# Shaping a nanobody around a tryptophan on dihydrofolate reductase

A tryptophan sits on a beta strand of this dihydrofolate reductase from Pseudomonadota, flanked by loops and a short helix. A nanobody aimed at that patch was taken through a series of mutants, each compared with the baseline, the best design up to that point. All structures and effects on binding were computed, not measured, and may be mistaken.

Target sequence: MIHLISAVGRSGQLGLDNKLPWHCPEDLKWFKEMTMGQVVVVGHNTAQTLPPLPGRWIHVMGRDQTCQEVIEAFPDLDIWIIGGAKTYAKWLPYVDRFHINVIDYDGPADTWMPALFADRTKEAVR

Starting nanobody: QVQLVESGGGLVQAEGSLRLSCLVSGDVSFNNLLGWYRQAPGKQREFVARILDDGYTQYADSVRGRFTISKDNSKKTLYLQMGSLQPEDTAVYYCRLYGIPNYWGQGTQVTVSS

The two are predicted to dock like this:
Amino acid sequence: MIHLISAVGRSGQLGLDNKLPWHCPEDLKWFKEMTMGQVVVVGHNTAQTLPPLPGRWIHVMGRDQTCQEVIEAFPDLDIWIIGGAKTYAKWLPYVDRFHINVIDYDGPADTWMPALFADRTKEAVR
Amino acid sequence: QVQLVESGGGLVQAEGSLRLSCLVSGDVSFNNLLGWYRQAPGKQREFVARILDDGYTQYADSVRGRFTISKDNSKKTLYLQMGSLQPEDTAVYYCRLYGIPNYWGQGTQVTVSS
Repeated sequence: MIHLISAVGRSGQLGLDNKLPWHCPEDLKWFKEMTMGQVVVVGHNTAQTLPPLPGRWIHVMGRDQTCQEVIEAFPDLDIWIIGGAKTYAKWLPYVDRFHINVIDYDGPADTWMPALFADRTKEAVR
Repeated sequence: QVQLVESGGGLVQAEGSLRLSCLVSGDVSFNNLLGWYRQAPGKQREFVARILDDGYTQYADSVRGRFTISKDNSKKTLYLQMGSLQPEDTAVYYCRLYGIPNYWGQGTQVTVSS
């Protein structure tokens, strides 16, 4: 099963200068609880600023890798797509469940999630 | 060239123990996700246990409490300590290095007699 998990600002903000533009410890706790013991897929830019994620297998998405190749690499594991925006867009056709947390932030950003801002969530939004 | 070589299989009585080993060699990182699978005759290959580089482990429900996965980074060897073995544990056991590509060993036979 393929999950997409994200925190977004009120207008769909995802990031600023390859970092989250907010600090939300409750979102980080929720992220840990949801992803523990799972495969997480991350894009190249997001991987550069990703903190250590104990108890999770981090797969950095290669430029030439297809989503199907990654799915076949982990056939008996749930896969959690954790960003950034290009990686979300690439994986969107494969996602079974969405987990979106809307953060109280409406400031500047240089990456956005407009496709996920549409009515695409199937599970819970926090 | 990457090779995974299992050893330690054999015939054992019910309630017995075995320790499987998987030596990983070649131009590949041993810090990857590693696991054990098994395939009984006429069944699909199934997950047994896996270990992350940070030591986090997962087990199939059927083996939890009886089997222990571990590794020795200095020897590039993955282990499976199997205890309280039952006839339903009879299978070919395979080690796996997860990734693109996946690497599999050739398998080692474990036979548990009643």

Numbering runs sequentially along each chain, without an antibody scheme. At the start, the nanobody's Asn32, Leu33 and Leu52 lay against the target's Trp57. Its Arg50 formed a salt bridge with target Asp76, while CDR3 covered the helix around target Ala73.

## Leu33 to Ile, Leu52 to Ile, Asn102 to Tyr

Predicted affinity rose, and this mutant became the baseline. In CDR1, Ile33 kept target Trp57 and added Phe74, extending its hydrophobic contact. In CDR2, Ile52 only grazed the target, and in CDR3, Tyr102 met target Ala73 as Asn had. The nanobody's Arg50 traded its salt bridge for backbone hydrogen bonds. No single substitution can take the credit.

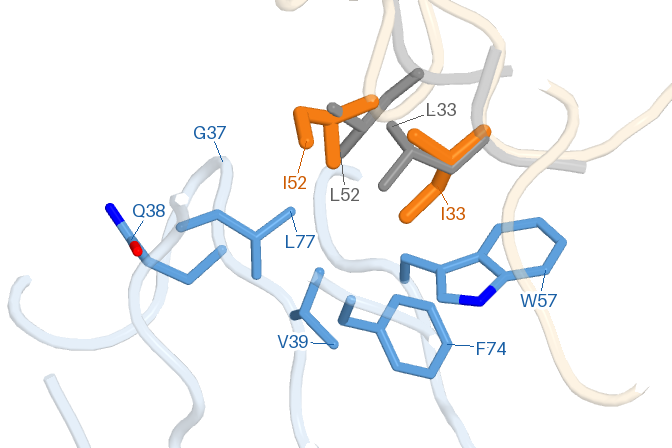
Leu33 to Ile and Leu52 to Ile near target Trp57 and Phe74, with old side chains overlaid on the new pose in gray, new ones in orange and target residues in blue. Here and below, any dashes link polar atoms that lie close in one sampled model; a bond that most other predictions lack is treated as absent in the text.

## Ile33 to Phe, Ile52 to Phe

The two rings raised predicted affinity and were carried forward. Phe33 added target Leu77 to Trp57 and Phe74, while Phe52 settled against target Gly37, Arg56 and Trp57. Broad, flat side chains probably covered this greasy surface better than branched ones.

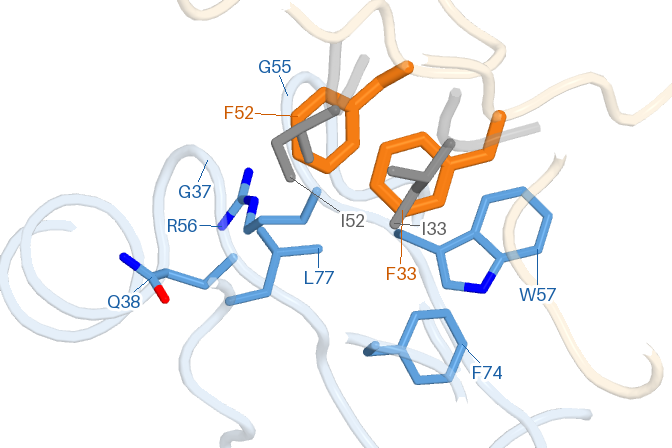
Ile33 to Phe and Ile52 to Phe around target Trp57, Phe74 and Leu77.

## Phe52 to Gly, Tyr56 to Trp

Predicted affinity fell sharply. Without a side chain, Gly52 made no lasting contact, presumably leaving a gap beside target Trp57. Further along CDR2, Trp56 retained target Gly37 and Gly55 but lost Met36.

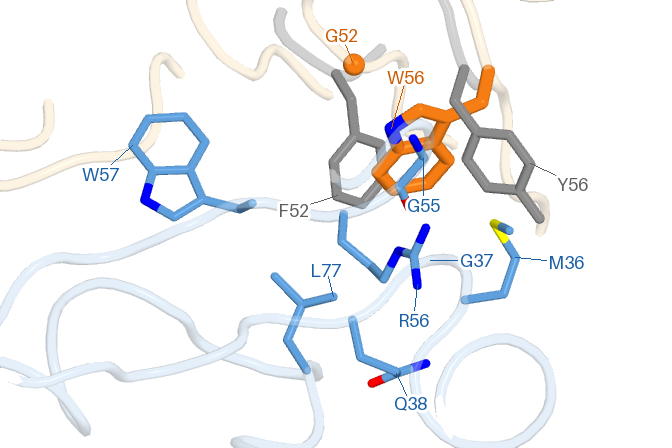
Phe52 to Gly and Tyr56 to Trp near target Met36, Gly37 and Trp57.

## Tyr98 to Lys, Tyr102 to Arg

This CDR3 pair brought a steep fall in predicted affinity, and no reliable complex emerged. Tyr98 had rested on target Phe74 and Leu77, and Tyr102 on Ala73. Positive charges plausibly suited those nonpolar partners poorly.

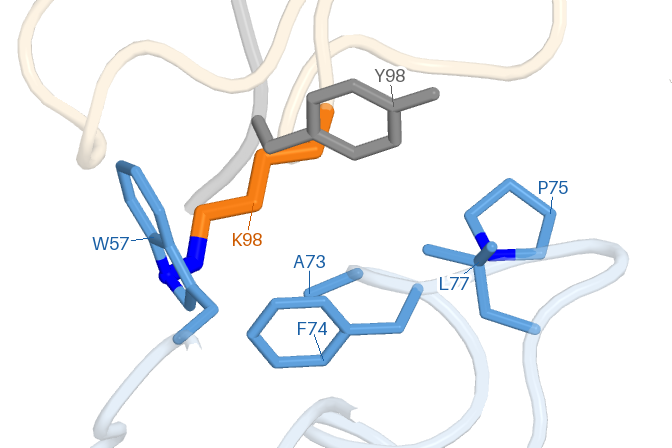
Tyr98 to Lys near target Phe74 and Leu77.

## Phe33 to Tyr, Tyr56 to Phe, Ile100 to Pro

Predicted affinity dropped a long way. Tyr33 hydrogen-bonded to the backbone of target Ile58 but left Phe74 and Leu77, perhaps displaced by its hydroxyl. Phe56 kept the old contacts, while Pro100 in CDR3 exchanged target Glu69 for Phe74.

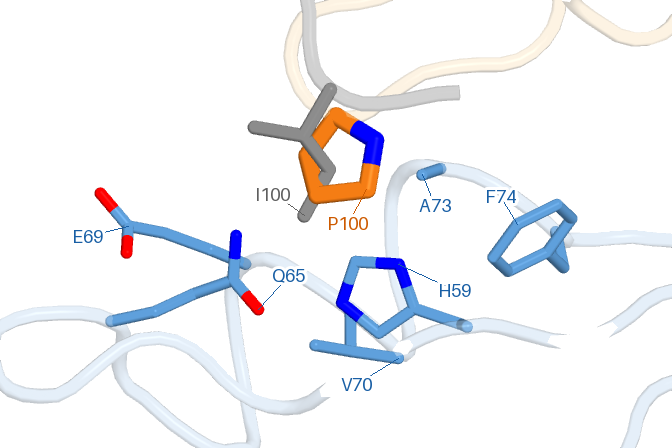
Ile100 to Pro near target Glu69, Val70 and Phe74.

## Phe52 to Tyr, Asp53 to Glu, Gln58 to Met

These CDR2 substitutions lowered predicted affinity. Tyr52 preserved the ring's contacts and added a hydrogen bond to the backbone of target Gly37, but Met58 could not make the one Gln had made there. Glu53 only skimmed target Trp57, where Asp had rested.

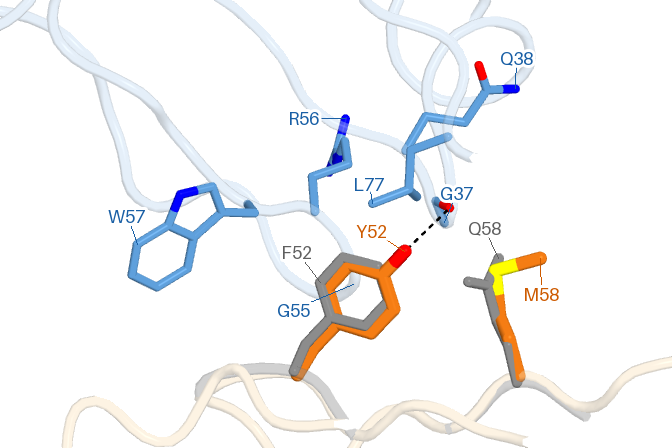
Phe52 to Tyr and Gln58 to Met near target Gly37 and Trp57.

## Phe52 to Trp, Gly99 to Val, Tyr102 to Leu

A large fall in predicted affinity followed, with the binding position left uncertain. Trp52 may have been too bulky beside target Trp57, or Val99 may have strained CDR3 where glycine had brushed target Ala73 and Phe74.

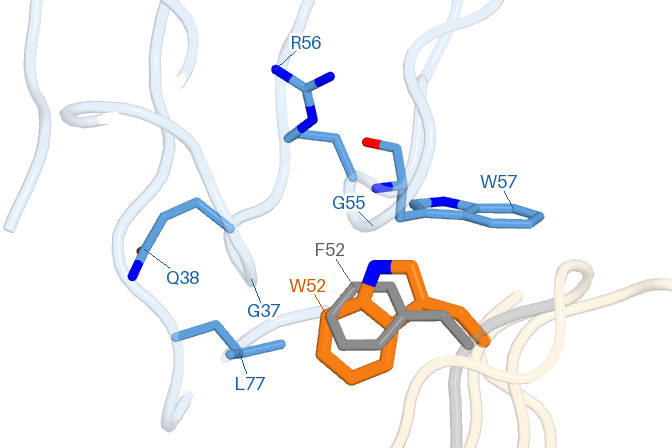
Phe52 to Trp near target Gly37, Arg56 and Trp57.

## Arg50 to Phe, Asp53 to Pro

Predicted affinity rose, making this the new baseline. In CDR2, Phe50 gave up arginine's hydrogen bond to the backbone of target Asp76 but stayed on Leu77, a natural partner for a nonpolar ring. Pro53 remained against target Trp57 and may have stiffened the loop. The nanobody's Phe33 also reached target Val39.

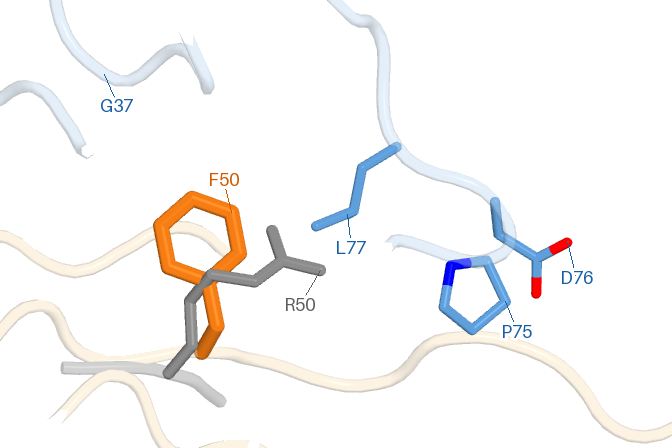
Arg50 to Phe near target Asp76 and Leu77.

## Phe52 to Gln, Tyr102 to Asn

With these polar substitutions, predicted affinity plunged and the nanobody could not be placed with confidence. Phe52 had spanned target Gly37, Gly55, Arg56 and Trp57, a surface that a flexible amide would probably cover less well.

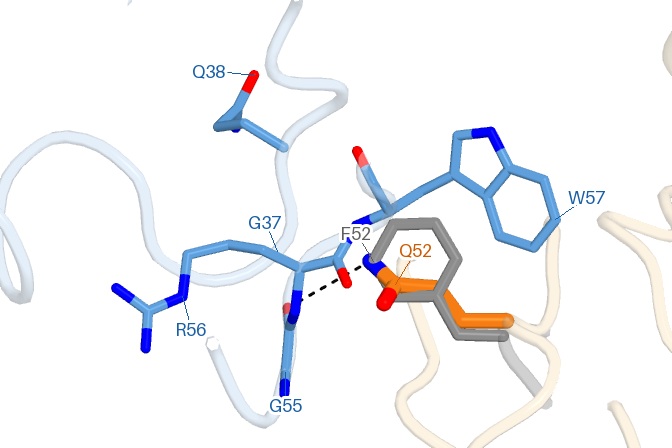
Phe52 to Gln near target Gly55, Arg56 and Trp57.

## Phe33 to Leu, Tyr102 to Ser

The mutant fell far below the baseline in predicted affinity. Leu33 held target Trp57 and Phe74 but no longer reached Val39 or Leu77, and Ser102 let go of target Ala73. Both smaller side chains covered less nonpolar surface.

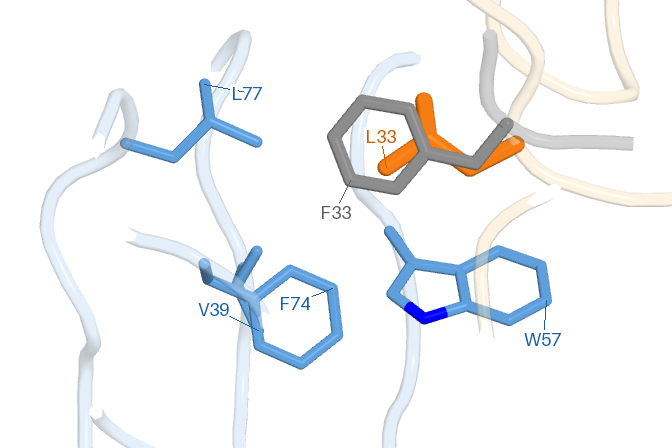
Phe33 to Leu among target Val39, Trp57, Phe74 and Leu77.

## Phe33 to Leu, Phe50 to Arg, Phe52 to Leu

Restoring these starting residues reduced predicted affinity. Leu33 again missed target Val39 and Leu77, and Leu52 lost target Gly37 and Trp57. Arg50 recovered its bond to the backbone of target Asp76, apparently too little to compensate.

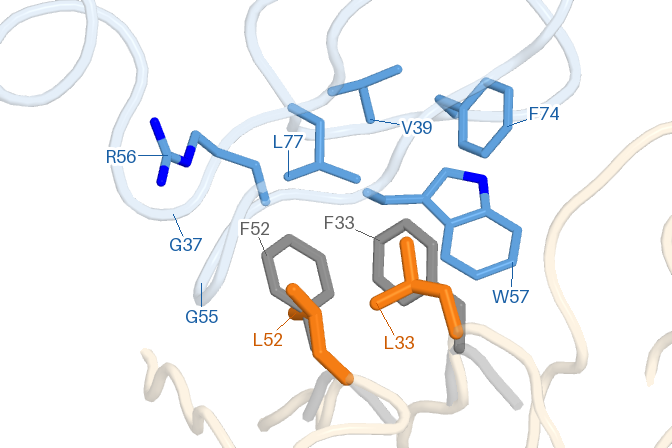
Phe33 to Leu and Phe52 to Leu around target Val39, Trp57 and Leu77.

## Phe33 to Val, Phe52 to Ala, Tyr98 to Trp

Predicted affinity fell heavily, with no trustworthy pose to inspect. Both phenylalanines on target Trp57 had been cut down, while the ring facing target Phe74 and Leu77 had grown. Gaps, crowding or both could have been responsible.

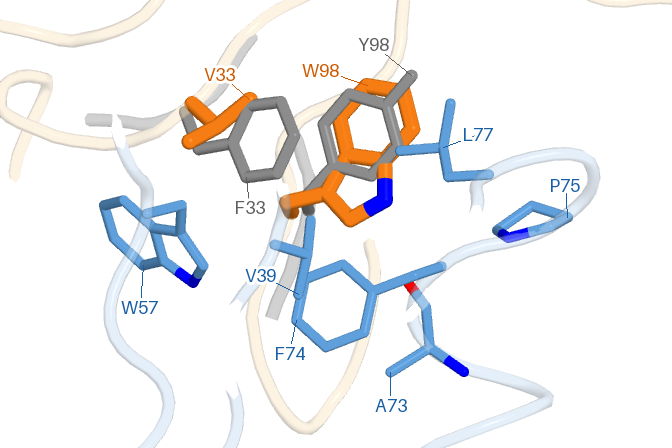
Phe33 to Val and Tyr98 to Trp, overlaid on the earlier pose near target Trp57, Phe74 and Leu77.

## Phe33 to Tyr, Asp54 to Ser

The fall in predicted affinity was large, and the docking uncertain. Tyr33 again introduced a hydroxyl where Phe had hydrophobic neighbours. In CDR2, the shorter Ser54 may also have missed the hydrogen bond Asp made to the backbone of target Gly55.

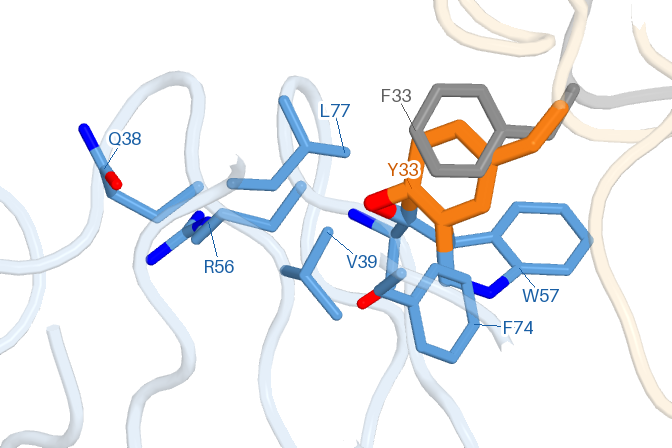
Phe33 to Tyr near target Val39, Trp57 and Leu77.

## Pro53 to Asn, Tyr102 to Gly

Predicted affinity held about level, and the baseline stayed. Asn53 still touched target Trp57. Gly102 lost target Ala73, while the nanobody's Tyr98 and Trp104 picked up target Pro75. Neither Pro53 nor Tyr102 looked essential, which suggests that earlier falls involving position 102 owed much to the accompanying substitutions.

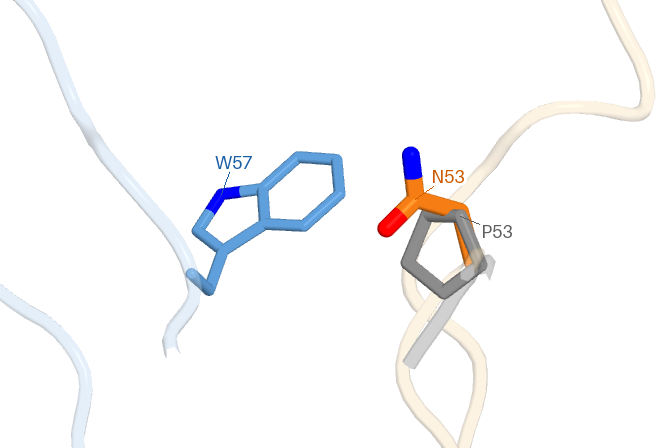
Pro53 to Asn beside target Trp57.

## Arg96 to Glu, Tyr102 to Trp

Here predicted affinity sank steeply, and no convincing complex formed. Arg96 in CDR3 had hydrogen-bonded to the backbone of target Ala73 and leaned on Pro75. Glutamate cannot donate that bond and might be repelled by nearby acidic residues, though the bulkier Trp102 could also have contributed.

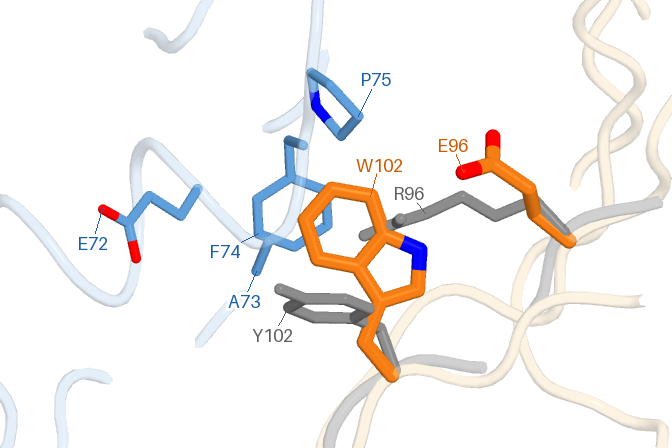
Arg96 to Glu and Tyr102 to Trp, overlaid on the earlier pose near target Glu72, Ala73 and Pro75.

## Phe52 to Leu, Pro53 to Asp

This pair lowered predicted affinity greatly. Leu52 lost target Gly37, and Asp53 came away from target Trp57. Both residues had been present in the starting design, and these modest contact changes do not fully explain the drop.

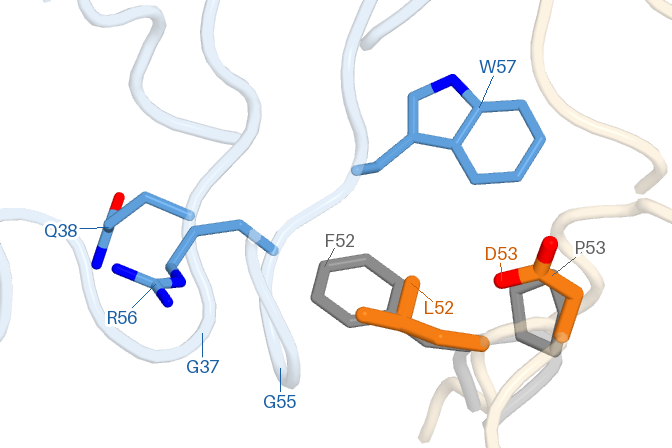
Phe52 to Leu and Pro53 to Asp near target Gly37 and Trp57.

## Phe50 to Tyr, Gly99 to Phe

Predicted affinity fell substantially. Tyr50 kept target Leu77 and gained a hydrogen bond to the Gly37 backbone, but Phe99 merely brushed target Trp57. The nanobody's Phe33 lost target Leu77 and its Ile100 lost His59, suggesting that the added bulk disturbed the fit.

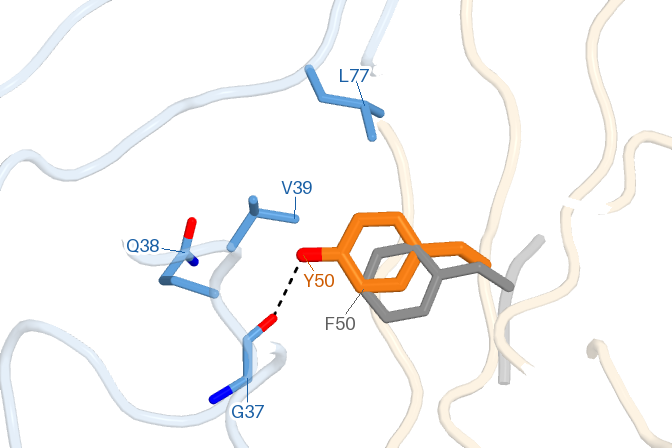
Phe50 to Tyr near target Gly37 and Leu77.

## Phe50 to Arg, Phe52 to Leu

Predicted affinity declined. Arg50 regained its bond to the backbone of target Asp76, but Leu52 withdrew from target Gly37 and Trp57. The earlier version that also carried Leu33 had fared similarly, so keeping Phe33 did not rescue the pair.

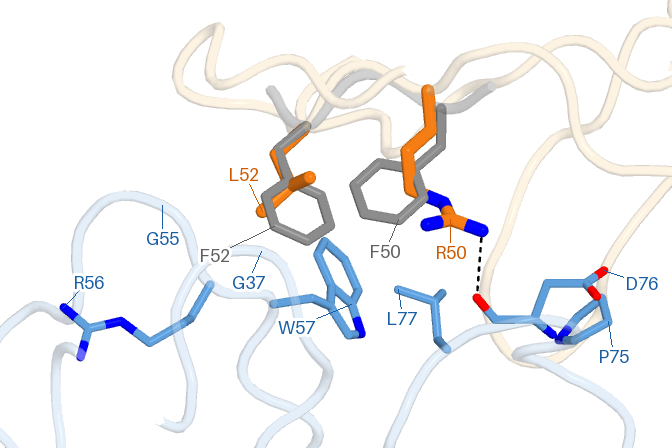
Phe50 to Arg and Phe52 to Leu near target Trp57, Asp76 and Leu77.

## Phe33 to Met, Phe52 to Gln

The mutant's predicted affinity was lower. Met33 retained target Val39 and Trp57 but lost Phe74 and Leu77. Gln52 hydrogen-bonded to the backbone of target Gly55 while leaving Gly37 and Trp57. Flexible chains seemed to be incomplete replacements for the rings.

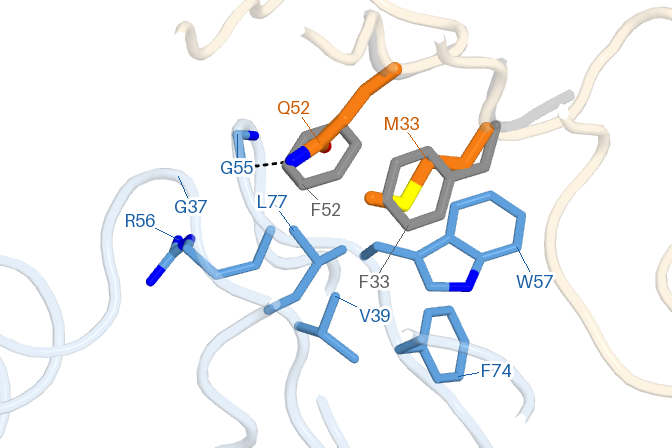
Phe33 to Met and Phe52 to Gln near target Gly55, Trp57 and Phe74.

## What this target wants

The best design was the baseline set by Arg50 to Phe and Asp53 to Pro, which also carried Phe33, Phe52 and Tyr102. Its predicted affinity was far above the starting nanobody's, and its interface was modelled with confidence.

Final nanobody: QVQLVESGGGLVQAEGSLRLSCLVSGDVSFNNFLGWYRQAPGKQREFVAFIFPDGYTQYADSVRGRFTISKDNSKKTLYLQMGSLQPEDTAVYYCRLYGIPYYWGQGTQVTVSS

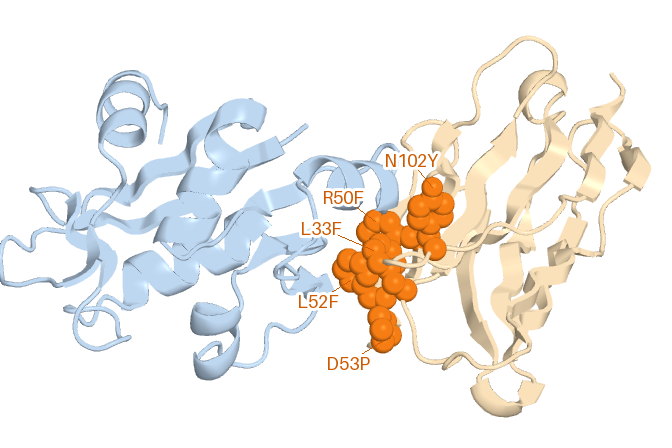
The final complex, with the target pale blue, the nanobody pale orange and side chains that differ from the start as orange spheres.

Substitutions always came in groups, so preferences at individual positions are inferences. The predictions favor a cluster of phenylalanines on the nanobody: Phe33 against target Val39, Trp57, Phe74 and Leu77, Phe52 across target Gly37 and Gly55 to Trp57, and Phe50 on target Leu77.

Around that core, they favor keeping Tyr98 on target Phe74 and Leu77, Tyr56 by target Met36, and Ile100 on the helix. The nanobody's Asp54, Arg96 and framework Tyr37 supply hydrogen bonds to the target's backbone, while positions 53 and 102 allow some latitude.

They disfavor shrinking the core rings, adding hydroxyls to them, enlarging Gly99, putting a charge at 98 or reversing the one at 96. On this patch, a new hydrogen bond repeatedly failed to make up for lost hydrophobic contact in predicted affinity.